The starting design was an 88-residue minibinder set against a bacterial zinc ribbon domain-containing protein.

Target sequence: MSATVELVPLFCTQCGTPVPAAQDEVAWTCATCGEGLVLDDEKGVRALEVRFARSSVEPGLTWKPFWVAIGRARFEVRQTYGSDRGPDELWASPQTFVLPAFECSLEEAGAWGLSFLRNPPRLAPGPAGRLQRVTVAADEAKALAEFVVLTVEAERQDRLKSVSFHLELEPPVLWALPFTGAEGSLQLTLAA

Starting design: MEKTLLVYYKVIIIDEDGNEKEIYKKEKVKLDDVEEDDDDFEIVEKVVDKLAEEYIKEYNKDVKIEAMIPGLHYMVQEYDKDKKKLNR

All structures and effects on binding described here were computed, not measured.

The binder laid its sheet across the target's helices. Its Tyr8 and Tyr24 shared target Leu106 and Phe147, its Met68 lay against Glu146, Phe147 and Leu150, and its Pro70 rested on Ala143. Binder Lys26 formed a salt bridge with target Glu140, while binder Glu22 sat near the like charge of target Glu107.

The binder's fourth strand paired with a target strand through backbone hydrogen bonds, from Tyr74 to target Val163 and from Val76 to target Lys161. Binder Arg88 added a backbone hydrogen bond to Arg159 in a target loop.

## H73G and Q77I

Predicted binding under H73G and Q77I was preserved. Both residues sat on the binder's fourth strand. His73 had only grazed target Ser162, Val163 and Ser164, and glycine still brushed the latter two. Isoleucine lost the faint contact Gln77 had with target Tyr81. Neither original side chain appeared to contribute much, and the starting design remained the incumbent.

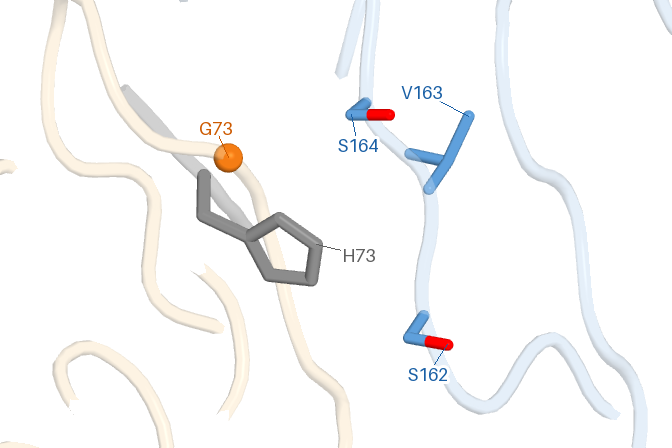
H73G beside target Ser162, Val163 and Ser164, with the old side chain gray, the new one orange and target residues blue. Each close-up shows one of several predicted models, with close polar atoms joined by dashes; the description keeps to bonds found in a majority of the models.

## Y74Q

With Y74Q, modelled binding came out far stronger than for the incumbent. Tyrosine had lain against target Leu150, Leu160 and Val163, whereas glutamine met target Phe165 and hydrogen-bonded to its backbone. The backbone bonds to target Val163 and Lys161 disappeared, and binder Leu86 gained one to target Tyr81. Removing the bulky ring may have let the strand settle more comfortably. Y74Q was carried forward.

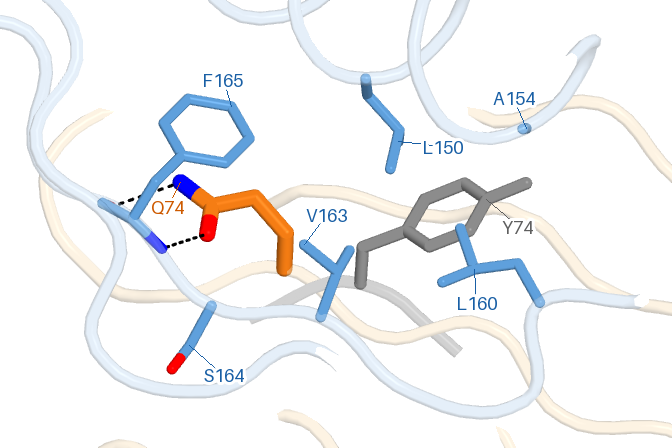
Y74Q with target Leu150, Leu160, Val163 and Phe165.

## E78D

The computed outcome for E78D, relative to the incumbent, was a loss. Glu78, on the binder's fourth strand, had skimmed target Tyr81. Aspartate kept the charge on a shorter side chain and made no lasting contact, although binder Gln77 gained a hydrogen bond to Tyr81. These small shifts did not explain the loss, and the change was dropped.

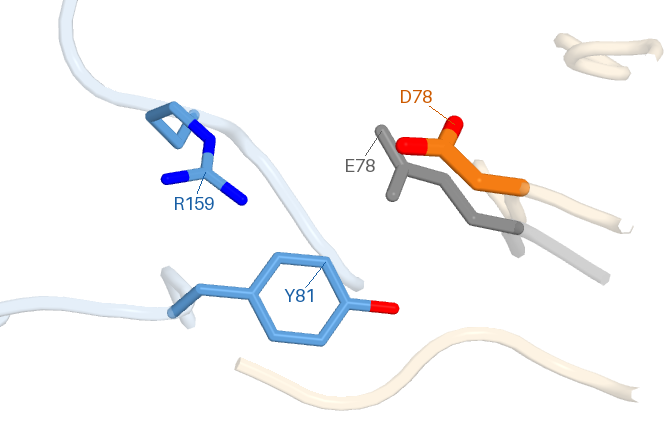
E78D with target Tyr81 and Arg159.

## V76L

V76L was predicted to hurt binding severely. Binder Val76 had rested against target Leu160 from the fourth strand, and the mutant could not be placed reliably on the target. Valine's compact, beta-branched shape suits a strand, so the longer leucine may have fitted poorly despite being similarly hydrophobic. Valine stayed.

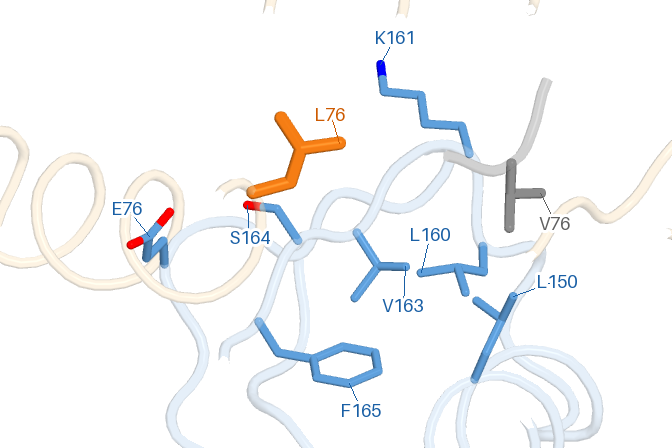
V76L laid onto the earlier design's pose, with target Leu150, Leu160, Lys161 and Val163.

## H73G and Q74H

By the model's reckoning, the mutant with H73G and Q74H bound about as well as the incumbent. Glycine gave up a light touch on target Ser164. Histidine at 74 lost glutamine's hydrogen bond but lay against target Leu150 as well as Phe165, while binder Pro70 left target Ala143. New packing may have offset the losses. Neither change was kept.

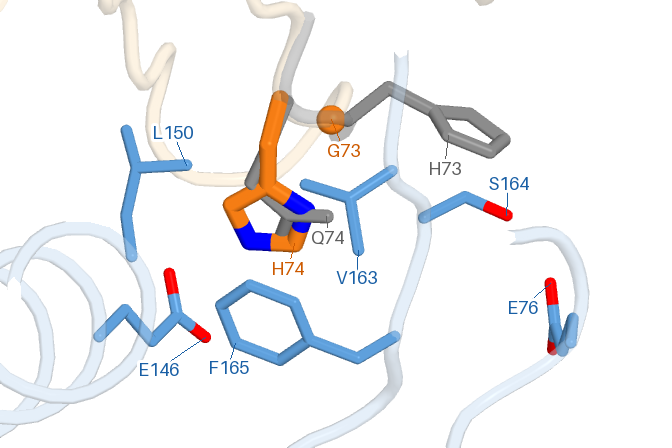
Q74H and H73G with target Leu150, Val163, Ser164 and Phe165.

## G71D

The G71D mutant showed far poorer predicted binding. Gly71, in the binder loop leading into the fourth strand, had just reached target Glu146, and with aspartate no dependable arrangement of the complex emerged. The loop may need glycine's backbone freedom, or the added acid may have been repelled by Glu146. Glycine was retained.

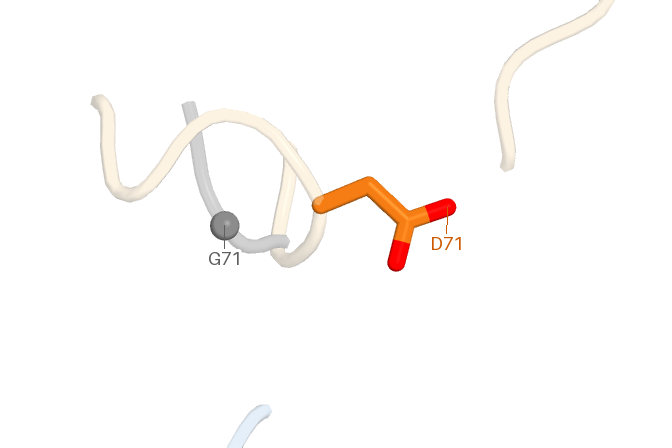
G71D, with no target residue near enough to be drawn.

## M68N

Modelled binding under M68N improved. In the incumbent, Met68 on the third strand had spread over target Ala143, Glu146 and Phe147. Asparagine concentrated on Glu146, both touching it and forming a hydrogen bond. An amide can donate to a carboxylate, and this polar match plausibly outweighed the lost nonpolar contact. M68N joined Y74Q in the incumbent.

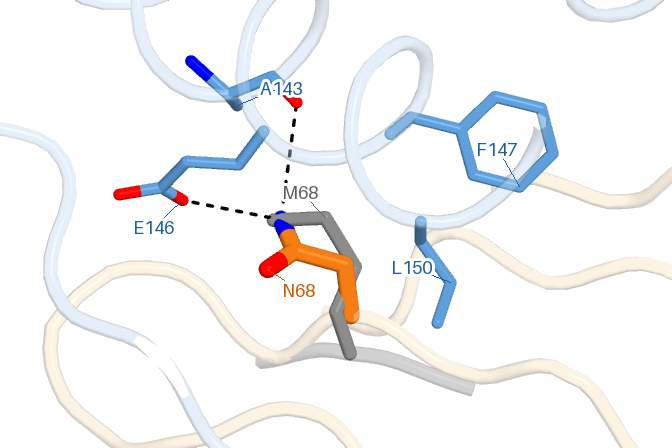
M68N with target Ala143, Glu146, Phe147 and Leu150.

## V76Q

With V76Q, computed binding came out far weaker than for the incumbent. Binder Val76 had by now been resting against target Lys161, and the glutamine mutant had no trustworthy placement. Since a polar and a nonpolar replacement had both fared badly, valine's short, branched shape was the likely requirement. The change was discarded.

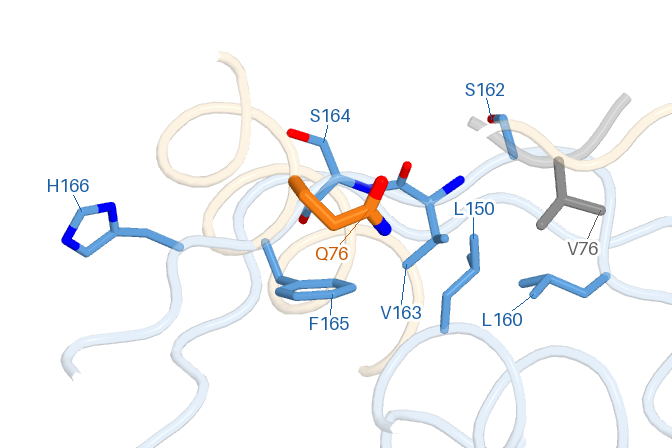
V76Q laid onto the earlier design's pose, with target Leu160, Ser162 and Val163.

## Q77W

The predicted outcome for Q77W, set against the incumbent, was a wash. Binder Gln77 had only brushed target Lys161, while tryptophan made fuller contact with it. An indole ring can lie along a lysine's hydrocarbon stem, but the added contact brought no evident benefit here, and Gln77 stayed.

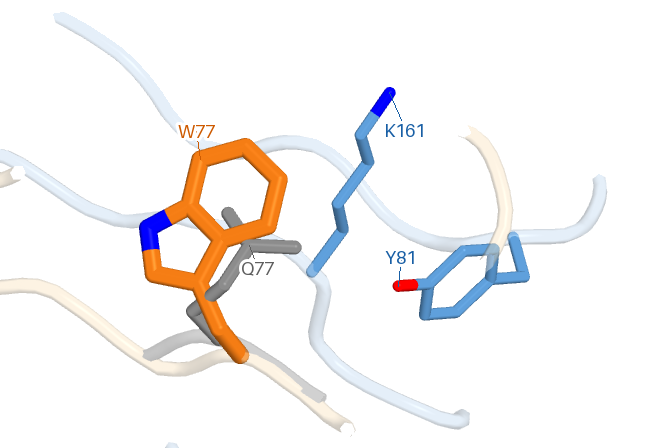
Q77W with target Tyr81 and Lys161.

## E66R

E66R hurt modelled binding. Glu66, on the binder's third strand, had touched target Ala154. Arginine kept that contact, reached target Leu150 and formed a salt bridge with target Glu155. The contacts looked favorable and did not account for the loss, a caution against judging a charge reversal by its new salt bridge. Glu66 was kept.

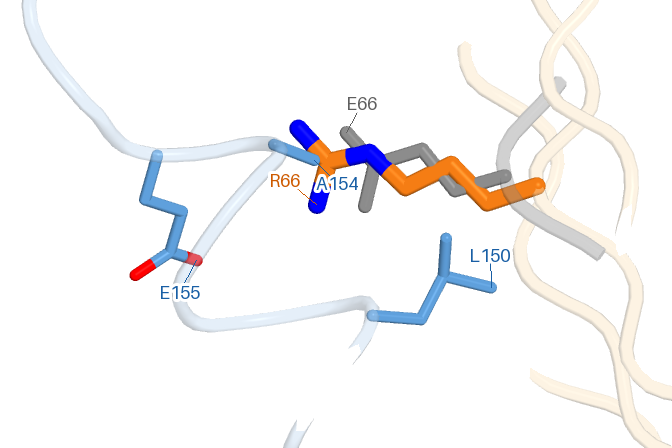
E66R with target Leu150, Ala154 and Glu155.

## N87K

By the model's reckoning, the N87K mutant was as good a binder as the incumbent. Neither asparagine nor lysine held a steady contact from this position in the binder's terminal loop. Elsewhere, binder Gln77 gained a hydrogen bond to target Tyr81, and binder Glu78 a salt bridge with target Arg159, to no net advantage. The incumbent stood.

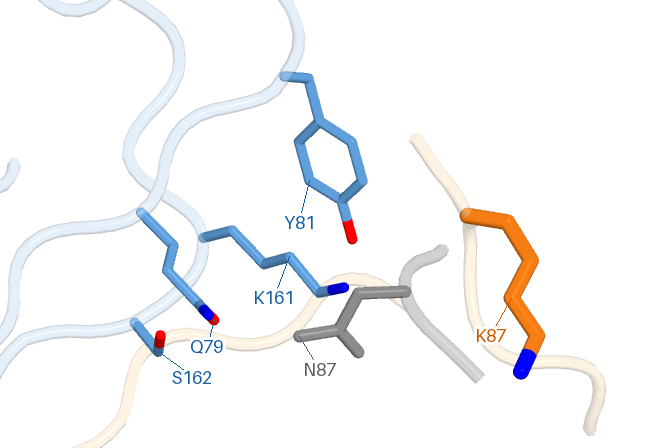
N87K with target Gln79, Tyr81, Lys161 and Ser162.

## Y8R and Q77E

The mutant with Y8R and Q77E showed far poorer computed binding. Tyr8, on the binder's first strand, had nestled among target Leu106, Glu140, Ala143 and Leu144, hydrogen-bonding to Glu140. Arginine made a salt bridge with Glu140 but lost Leu144. Binder Glu77 merely grazed target Lys161 and Ser162, and binder Gln74 lost its bond to the target's Phe165 backbone. A charged chain may suit this largely nonpolar patch less well than a ring, though the two changes were not separated. Both were dropped.

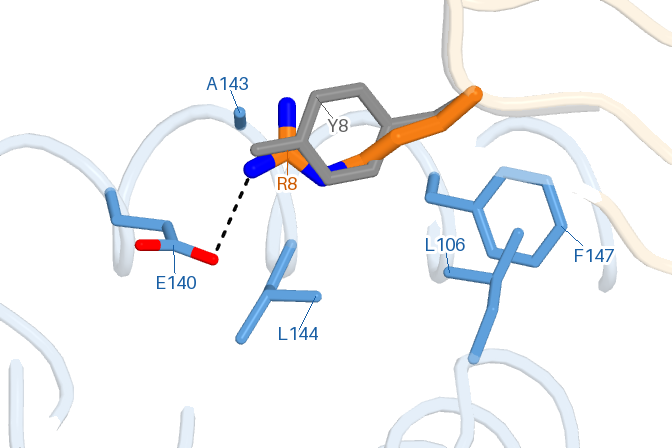
Y8R with target Leu106, Glu140, Ala143 and Leu144.

## Q74E

Predicted binding under Q74E was essentially unchanged. Glutamate kept glutamine's contacts with target Leu150 and Phe165, lost the hydrogen bond to Phe165 and added contact with Val163. Backbone pairing with target Val163 and Lys161 returned, and binder Gln77 and Glu78 engaged target Tyr81 and Arg159, respectively. The strand seemed to have alternative arrangements of similar worth, and Gln74 stayed.

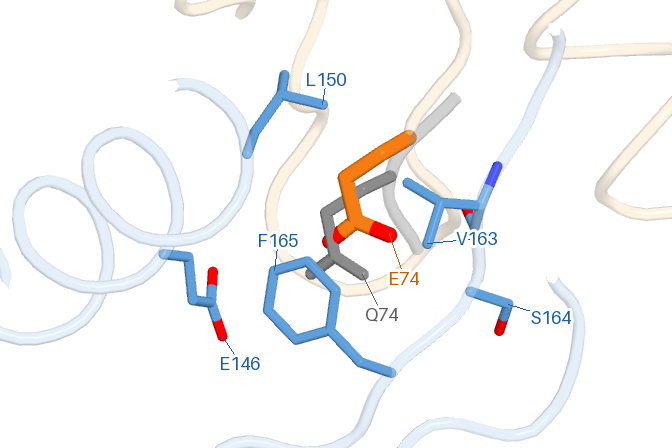
Q74E with target Leu150, Val163 and Phe165.

## Y8R and E66Y

With Y8R and E66Y, modelled binding came out far weaker than for the incumbent. Binder Arg8 again bridged to target Glu140 and lost Leu144, while binder Tyr66 touched target Ala154 as glutamate had. Binder Lys10 gained a salt bridge with target Glu155, binder Glu22 approached the like-charged target Glu107, and the bond from binder Gln74 to target Phe165 disappeared. Y8R, common to two large losses, was the likeliest cause, but it was never tested alone. Neither change was adopted.

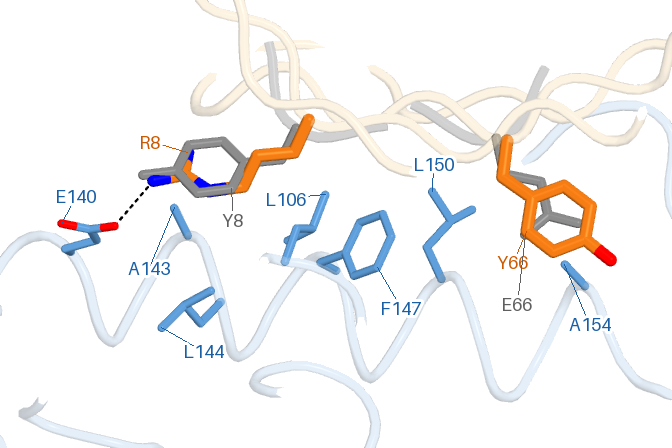
Y8R and E66Y with target Leu106, Glu140, Leu144 and Ala154.

## L31V and Q74G

The computed outcome for L31V and Q74G, against the incumbent, was a gain. Position 31, on the binder's second strand, had no stable target contact with either residue. Glycine at 74 gave up target Leu150 and Phe165 but paired its backbone with Val163. Binder Phe41 came against target Ser162 and the binder's Gly71 backbone bonded to target Glu146, although binder Glu22 neared target Glu107. Removing the side chain may have allowed a closer fit, but a contribution from L31V could not be excluded. Both changes were kept.

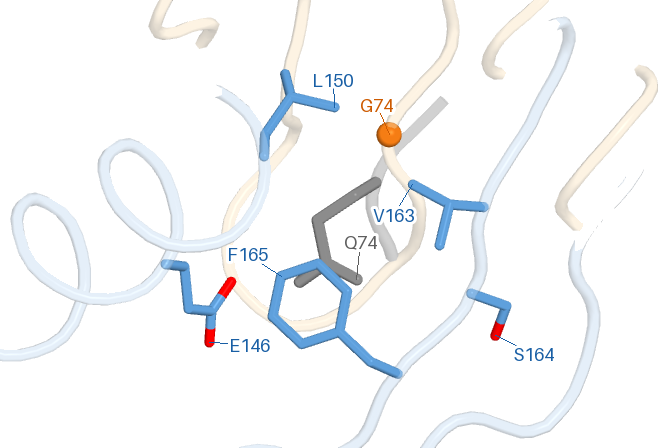
Q74G with target Glu146, Leu150, Val163 and Phe165.

## The resulting design

The best design overall differed from the start by L31V, M68N and Y74G. Its predicted binding was far better, and its interface was modelled with confidence.

Final design: MEKTLLVYYKVIIIDEDGNEKEIYKKEKVKVDDVEEDDDDFEIVEKVVDKLAEEYIKEYNKDVKIEANIPGLHGMVQEYDKDKKKLNR

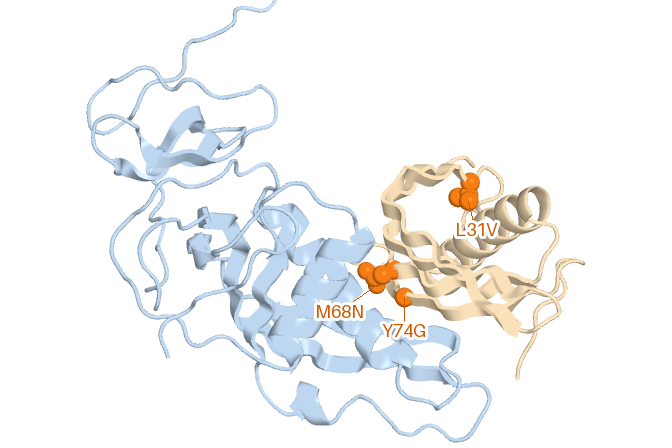
The whole final complex, with the target pale blue, the binder pale orange and the side chains that differ from the start as orange spheres.

The predictions favored a binder that covered the target's helical patch and paired with its strand. On the helices, binder Tyr8 and Tyr24 supplied aromatic cover for target Leu106 and Phe147, beside the salt bridge from binder Lys26 to target Glu140, although positions 24 and 26 were never varied. At binder position 68, a short amide bonding to target Glu146 was preferred to methionine.

Along the strand, binder positions 74 and 76 carried the backbone bonds to target Val163 and Lys161. Position 76 favored valine. Position 74 did far better with glutamine than tyrosine, accepted glutamate, and did best as glycine in the company of L31V. Binder positions 73, 77 and 87 appeared more tolerant.

The predictions argued against longer side chains at binder position 76, aspartate in place of Gly71 or Glu78, arginine at 66 and probably arginine at 8. They favored a close backbone fit with compact side chains over added bulk or extra salt bridges.